Scientist: A tryptophan sits in a loop beside charged helices on our target, the Wadjet protein JetD C-terminal domain-containing protein from Gammaproteobacteria.

The target reads: MGQRERTAVKRRIGSGTQPYRCAVHYWGDIDTHDVAILDQLRAHLPDAESFLMDRETLMAHPSQWVTEPQPVRRDLPRLTREEQALYDDLRDNRIRPCLRLEQERIGFGWIERALDRLLLGRCA

The starting nanobody reads: DVQLVESGGGLVQPGGSLRLSCAASGDISDIVAMGWYRQAPGKQRELVATINSDGDTYYADSVKGRFTISRDNAKNTVYLQMNSLRPEDTAVYYCNAYIRRSGSPSPEYWGQGTLVTVSS

Folding the sequences together gives this model.
Amino acid sequence: MGQRERTAVKRRIGSGTQPYRCAVHYWGDIDTHDVAILDQLRAHLPDAESFLMDRETLMAHPSQWVTEPQPVRRDLPRLTREEQALYDDLRDNRIRPCLRLEQERIGFGWIERALDRLLLGRCA
Amino acid sequence: DVQLVESGGGLVQPGGSLRLSCAASGDISDIVAMGWYRQAPGKQRELVATINSDGDTYYADSVKGRFTISRDNAKNTVYLQMNSLRPEDTAVYYCNAYIRRSGSPSPEYWGQGTLVTVSS
């Protein structure tokens, strides 16, 4: 199984302050099961964001595509528009039957650039 | 903005060949992947072939061995060489690309489609 990464940012602390809001990022495989885990996570943490679980990442690594055993088929109600489109493609075999990209097969350069964008996008 | 322009569709007999081209233009910093989908009447759209910036490819089983995807990085153009065409290859073929613009995930871009008809 691939490594899962979470980032938490504590936003405000002190006398009379509101508690910090943590930014949680979920990183799983690009497949129906791990998209379903993201959906479940959002039942508890509605603002959780996916990391490298997007169509761009999937399509950048076609030589690394493998097969997901026993894909999930149920509806997932807590996805963004982009995540839902990807899940539909995975569930409905619109790209390749039972498509999976394992997180550990994503290139290190791809990961580094994504982390750089994430850190820059969070600076205020 | 970014535009994809397809060309090369048409009418061809079974066993014949066609070459599709798709050129990307506009505000492009990096092309992550380009490829071809097709949609026949009454069917869902399916991936035919895709190629990433490193030249890694994927082909649908239905076209493997008959179709070849290639890319000219200098022209931001992808080609689909379609050989040994069959009536079931009849579809509208859509160019698709994932193109990075500075500071954002690569949005998905689509061409308007080019019709390929394989009929005697």
């Amino acid at each position: 199984m691939g490594q899962r990464e979470r980032t938490a940012v504590k936003r405000r602390i002190g006398s009379g302050t509101q508690p910090y809001r943590c930014a949680v990022h979920y990183w799983g495989d690009i497949d129906t099961h791990d998209v379903a885990i993201l959906d479940q996570l959002r039942a508890h943490l509605p603002d959780a964001e996916s990391f490298l679980m997007d169509r761009e990442t999937l399509m950048a690594h076609p030589s690394q595509w493998v097969t997901e055993p026993q894909p999930v088929r149920r509806d997932l109600p807590r996805l963004t528009r982009e995540e839902q489109a990807l899940y539909d493609d995975l569930r409905d075999n619109r790209i390749r039957p039972c498509l999976r990209l394992e997180q550990e097969r994503i290139g290190f350069g791809w990961i580094e650039r994504a982390l750089d964008r994430l850190l820059l996008g969070r600076c205020a | 903005d970014v535009q994809l322009v397809e060309s090369g569709g048409g009418l061809v007999q079974p066993g014949g060949s066609l070459r599709l081209s798709c050129a990307a233009s506009g505000d492009i910093s990096d092309i992550v992947a380009m490829g071809w989908y097709r949609q026949a009447p009454g069917k869902q759209r399916e991936l035919v072939a895709t190629i990433n910036s490193d030249g890694d490819t994927y082909y649908a089983d239905s076209v493997k061995g008959r179709f070849t995807i290639s890319r000219d990085n200098a022209k931001n153009t992808v080609y689909l060489q379609m050989n040994s065409l069959r009536p079931e290859d009849t579809a509208v073929y859509y160019c698709n690309a994932y193109i990075r613009r500075s500071g954002s995930p690569s949005p998905e871009y689509w061409g308007q489609g080019t019709l390929v008809t394989v009929s005697s």

Colleague: That is target Trp65, numbering each chain sequentially rather than by an antibody scheme. All structures and binding effects here come from computation, not laboratory measurement.

Scientist: Take nanobody changes Asp56→Leu and Tyr58→Pro, in CDR2. Asp56 hydrogen-bonds to target Ser63, and Tyr58 rests against target Trp65 and Arg96. Does affinity rise or fall?

Colleague: Predicted affinity falls sharply, with no reliable placement. Proline removes an aromatic ring and may distort the backbone, though either change could be responsible.

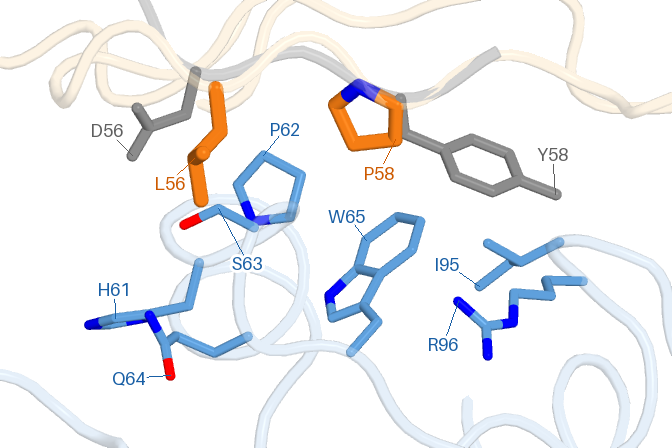
Tyr58→Pro and Asp56→Leu overlaid on the earlier pose near target Ser63, Trp65 and Arg96, with old side chains gray, new ones orange and target residues blue. Throughout, dashed lines are the polar contacts of just the one model drawn; the text counts only contacts that most of the models share.

Scientist: Are Asp56→Gly and Ser106→Ile harmful or helpful? They replace hydrogen-bond partners of target Ser63 and Glu56, respectively.

Colleague: Helpful, the prediction says, so this becomes the running best. Ile106 lies against Glu56, Gly56 only grazes the target, and nanobody Thr50 and Tyr58 now reach target Pro62. Closer packing may outweigh the lost hydrogen bonds.

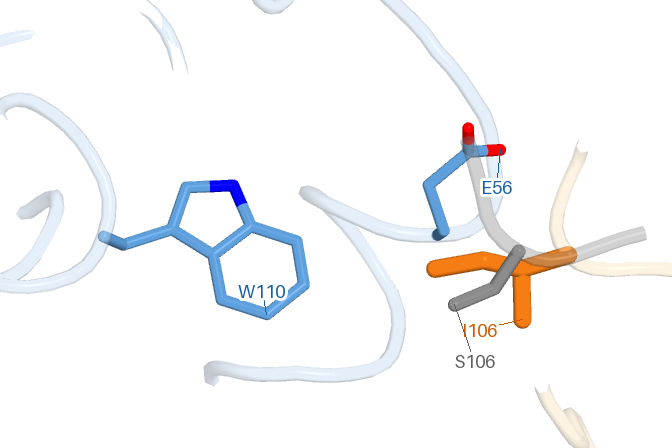
Ser106→Ile beside target Glu56 and Trp110.

Scientist: How would you characterise Val32→Tyr with Ile106→Lys? Val32, in CDR1, touches target Ala60 and Trp110, while Ile106 meets Glu56.

Colleague: Impaired binding is predicted. Tyr32 reaches target Arg55, Glu56 and Met59, but Lys106 finds no lasting partner. Nanobody Asn52 gains a hydrogen bond to Met59's backbone, yet it and Thr50 leave Pro62. Perhaps the larger ring displaces CDR2.

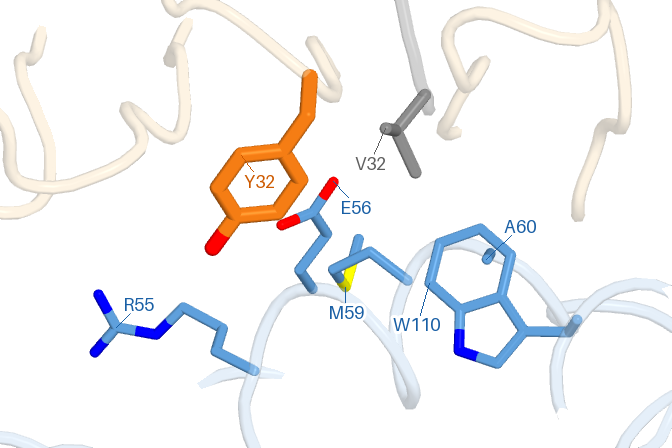
Val32→Tyr among target Arg55, Glu56, Met59, Ala60 and Trp110.

Scientist: Does Val32→Tyr gain or lose affinity alongside Gly56→Ser? Val32 again starts against Ala60 and Trp110, and Gly56 skims target Pro62 and Ser63.

Colleague: It loses heavily in the model, with no dependable pose. Both Tyr32 mutants suffer, suggesting limited room, but neither isolates the tyrosine.

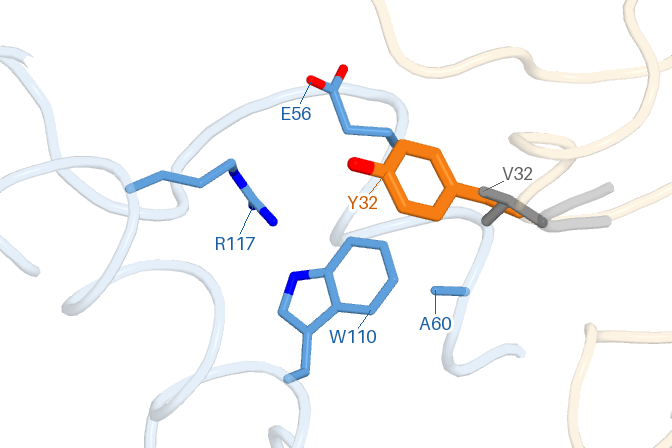
Val32→Tyr overlaid on the earlier pose near target Glu56, Ala60 and Trp110.

Scientist: Do Asn52→Tyr and Thr57→Gln hurt or help? Asn52 hydrogen-bonds to target Ala60's backbone and touches Pro62; Thr57 brushes Pro62 and Ser63.

Colleague: They are predicted to hurt badly. The nanobody docks differently, with Tyr52 hydrogen-bonding to target Gln40 and Arg78, and Gln57 unengaged. Tyrosine may not fit the original niche.

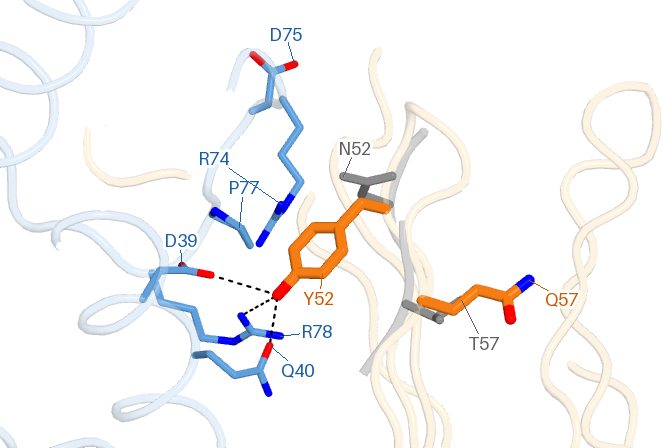
Asn52→Tyr and Thr57→Gln, with the designs superimposed, near target Gln40, Arg74, Pro77 and Arg78.

Scientist: Describe binding with Tyr98→Lys and Ile106→Val. In CDR3, Tyr98 leans on target Arg55 and Met59, and Ile106 on Glu56.

Colleague: Computed binding is severely impaired, and no convincing pose emerges. Lysine would put positive charge near Arg55, while valine offers less packing surface; either could matter.

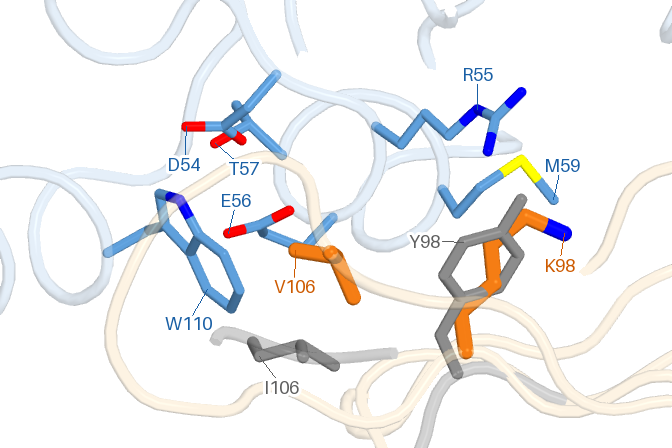
Tyr98→Lys and Ile106→Val overlaid on the earlier pose near target Arg55, Glu56 and Met59.

Scientist: Is affinity gained or lost with Asn52→Glu and Thr57→Glu? Asn52 holds target Ala60's backbone, and Thr57 sits lightly by Pro62 and Ser63.

Colleague: Much is expected to be lost, and the placement is uncertain. Charged glutamate cannot donate a hydrogen bond as asparagine can, and both new charges may suit this largely uncharged patch poorly.

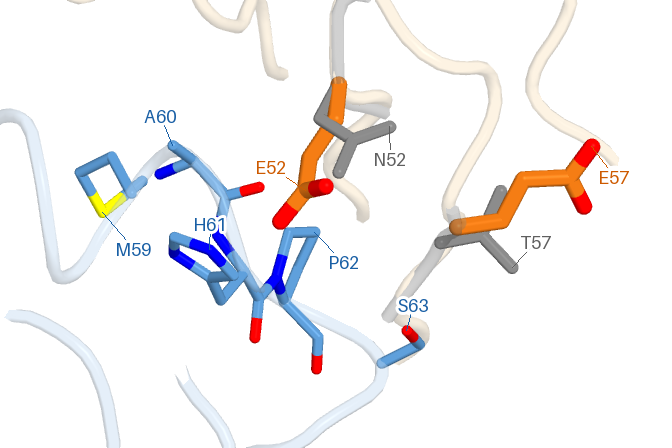
Asn52→Glu and Thr57→Glu overlaid on the earlier pose near target Ala60, Pro62 and Ser63.

Scientist: Are Val32→Pro and Thr57→Ile harmful or helpful? Val32 contacts target Ala60 and Trp110; Thr57 hardly reaches Pro62 and Ser63.

Colleague: Neither, apparently, going by the prediction. Pro32 keeps only Trp110, Ile57 stays peripheral, and nanobody Tyr58 leaves Pro62. Those lost contacts seem dispensable here. The running best stands.

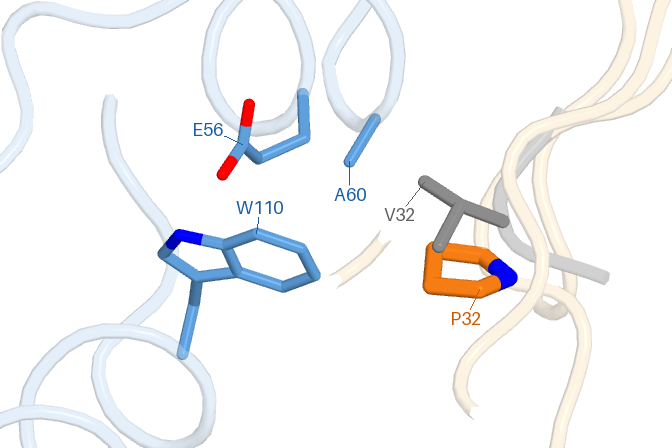
Val32→Pro near target Glu56, Ala60 and Trp110.

Scientist: Characterise Tyr58→His with Ile106→Leu. Tyr58 spans target Pro62, Trp65 and Arg96, and Ile106 touches Glu56.

Colleague: Modelled binding is essentially unchanged, so neither is kept. His58 retains all those partners, suggesting another flat ring suffices. Leu106 adds packing with target Arg55 and Met59 and a backbone hydrogen bond to Arg55, without evident net benefit.

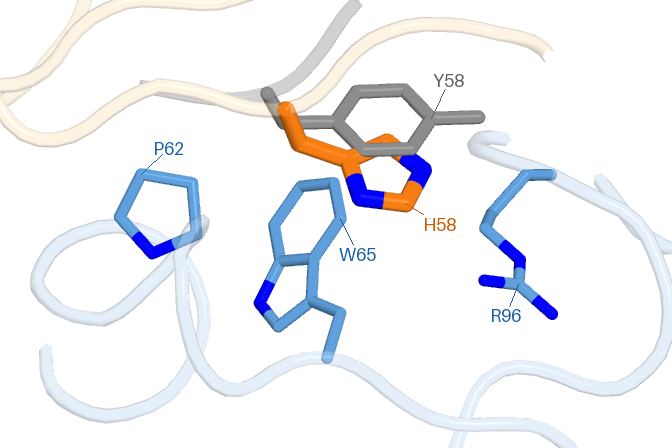
Tyr58→His against target Pro62, Trp65 and Arg96.

Scientist: Do Asp30→Ser and Ser53→Gly raise or lower affinity? Neither original residue contacts the target consistently.

Colleague: Neither; predicted affinity is conserved, and the running best stays. Both replacements remain off the interface, which probably explains it, although nanobody Tyr98 loses target Arg55.

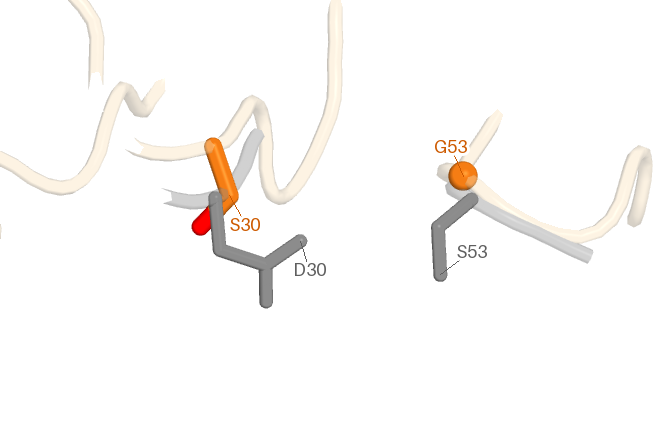
Asp30→Ser and Ser53→Gly, with no target residue close enough to draw.

Scientist: Are Asn52→Ser and Thr57→Ala damaging or useful? Asn52 engages target Ala60 and Pro62, while Thr57 grazes Pro62 and Ser63.

Colleague: Useful, according to the model, and both join the running best. Ser52 preserves the packing and the hydrogen bond to Ala60's backbone; Ala57 remains marginal. Smaller side chains may fit more comfortably, but these contacts don't explain the gain.

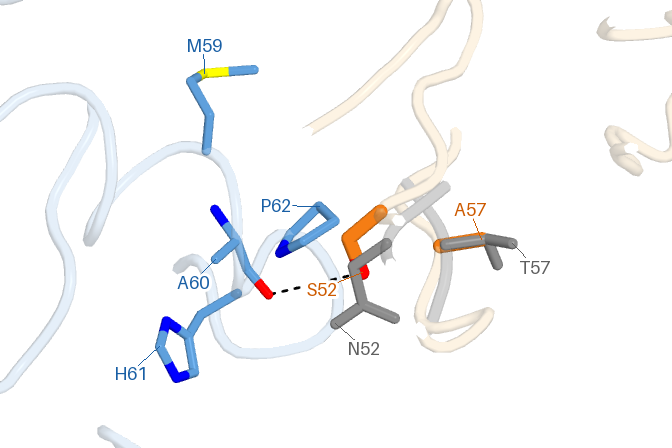
Asn52→Ser and Thr57→Ala near target Met59, Ala60, His61 and Pro62.

Scientist: What is the outcome of Val32→Ile with Ser104→Gly? Val32 now touches target Glu56, Met59 and Ala60. Ser104 hydrogen-bonds to target Glu82 and, through its backbone, Arg81.

Colleague: Binding is predicted to stay about level, so neither carries forward. Ile32 keeps the same neighbours, and Gly104 makes only a backbone hydrogen bond to Glu82. The serine hydroxyl seems optional.

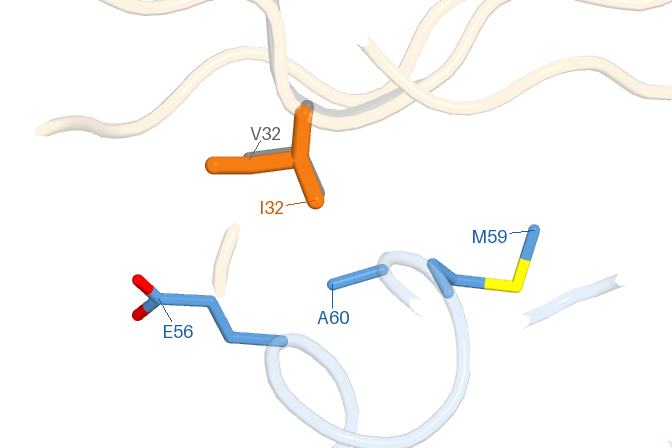
Val32→Ile against target Glu56, Met59 and Ala60.

Scientist: Do Tyr98→Phe and Arg100→Leu gain or lose affinity? Tyr98 covers target Arg55 and Met59, and Arg100 forms a salt bridge with target Glu56.

Colleague: The predicted loss is large. The pose shifts, neither replacement holds a contact, and nanobody Ser52 loses its hydrogen bond. Removing the salt bridge is a plausible cause, but tyrosine's hydroxyl disappears too.

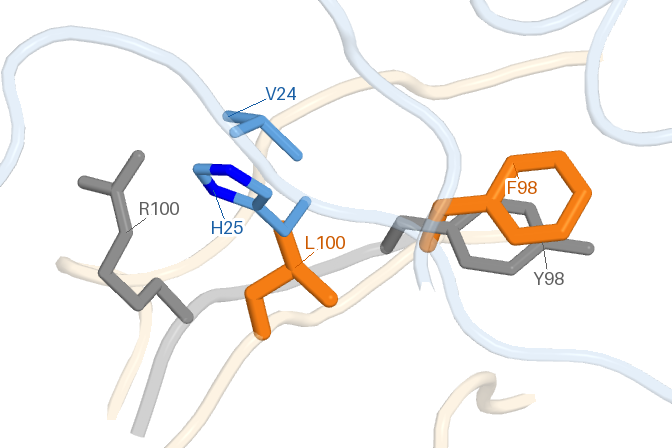
Tyr98→Phe and Arg100→Leu, with the designs superimposed, near target Val24 and His25.

Scientist: Do Tyr98→Leu and Pro107→Trp harm or help? Tyr98 sits on target Arg55 and Met59, while Pro107 just reaches Arg55.

Colleague: They do considerable harm in the prediction, leaving no trustworthy pose. Every Tyr98 replacement fares badly, suggesting it anchors CDR3, though each has a companion change, here a bulky tryptophan.

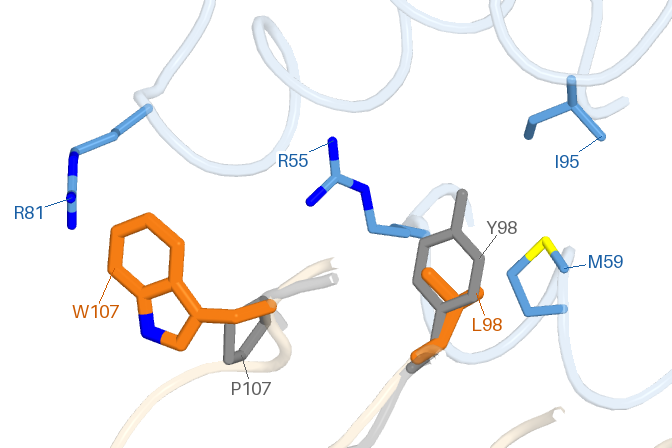
Tyr98→Leu and Pro107→Trp overlaid on the earlier pose near target Arg55, Met59, Arg81 and Ile95.

Scientist: Characterise Tyr58→Trp with Pro107→Ser. Tyr58 contacts target Pro62, Trp65 and Arg96; Pro107 skims Arg55.

Colleague: Expected binding is about the same, and neither is adopted. Trp58 keeps those partners, again suggesting tolerance for different rings. Ser107 disengages, Tyr98 loses Arg55, Ser104 loses its hydrogen bonds, and nanobody Asp30 nears the like-charged target Glu56, at little apparent net cost.

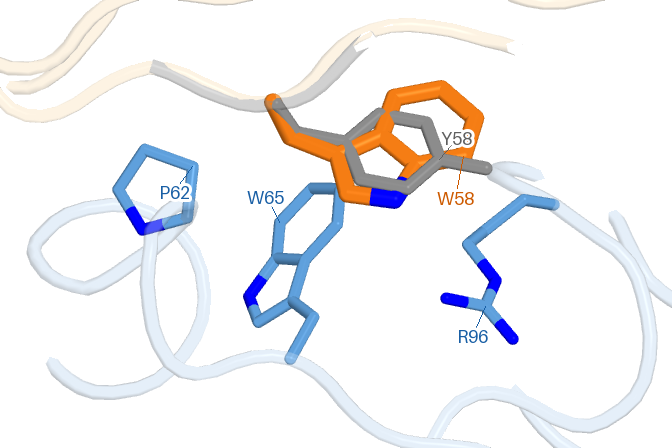
Tyr58→Trp against target Pro62, Trp65 and Arg96.

Scientist: Which design is best overall?

Colleague: The one carrying Asn52→Ser, Asp56→Gly, Thr57→Ala and Ser106→Ile, with a confidently modelled interface and far better predicted binding than the start.

Its sequence is: DVQLVESGGGLVQPGGSLRLSCAASGDISDIVAMGWYRQAPGKQRELVATISSDGGAYYADSVKGRFTISRDNAKNTVYLQMNSLRPEDTAVYYCNAYIRRSGSPIPEYWGQGTLVTVSS

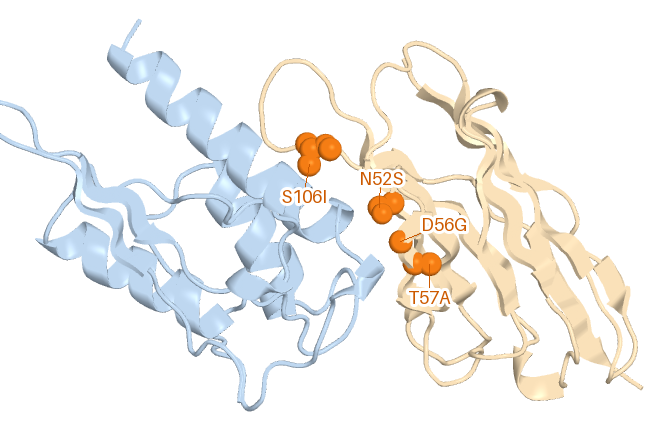
The final complex, with the target pale blue, the nanobody pale orange and side chains differing from the start as orange spheres.

Scientist: What does this target want from a binder?

Colleague: The predictions favor nanobody Tyr98 over target Arg55 and Met59, Arg100 paired with Glu56, and isoleucine or leucine at 106. They favor a compact nonpolar residue at 32 and a small hydrogen-bond donor at 52, facing Ala60's backbone. Position 58 suits an aromatic ring against Pro62, Trp65 and Arg96, while framework Tyr37 and Leu47 cover target Ile95. Small residues suit 56 and 57.

Since changes come in pairs, individual blame remains an inference. Still, the predictions argue against tyrosine at 32 or 52, glutamates at 52 and 57, proline at 58, lysine at 106, and replacing Tyr98 or Arg100.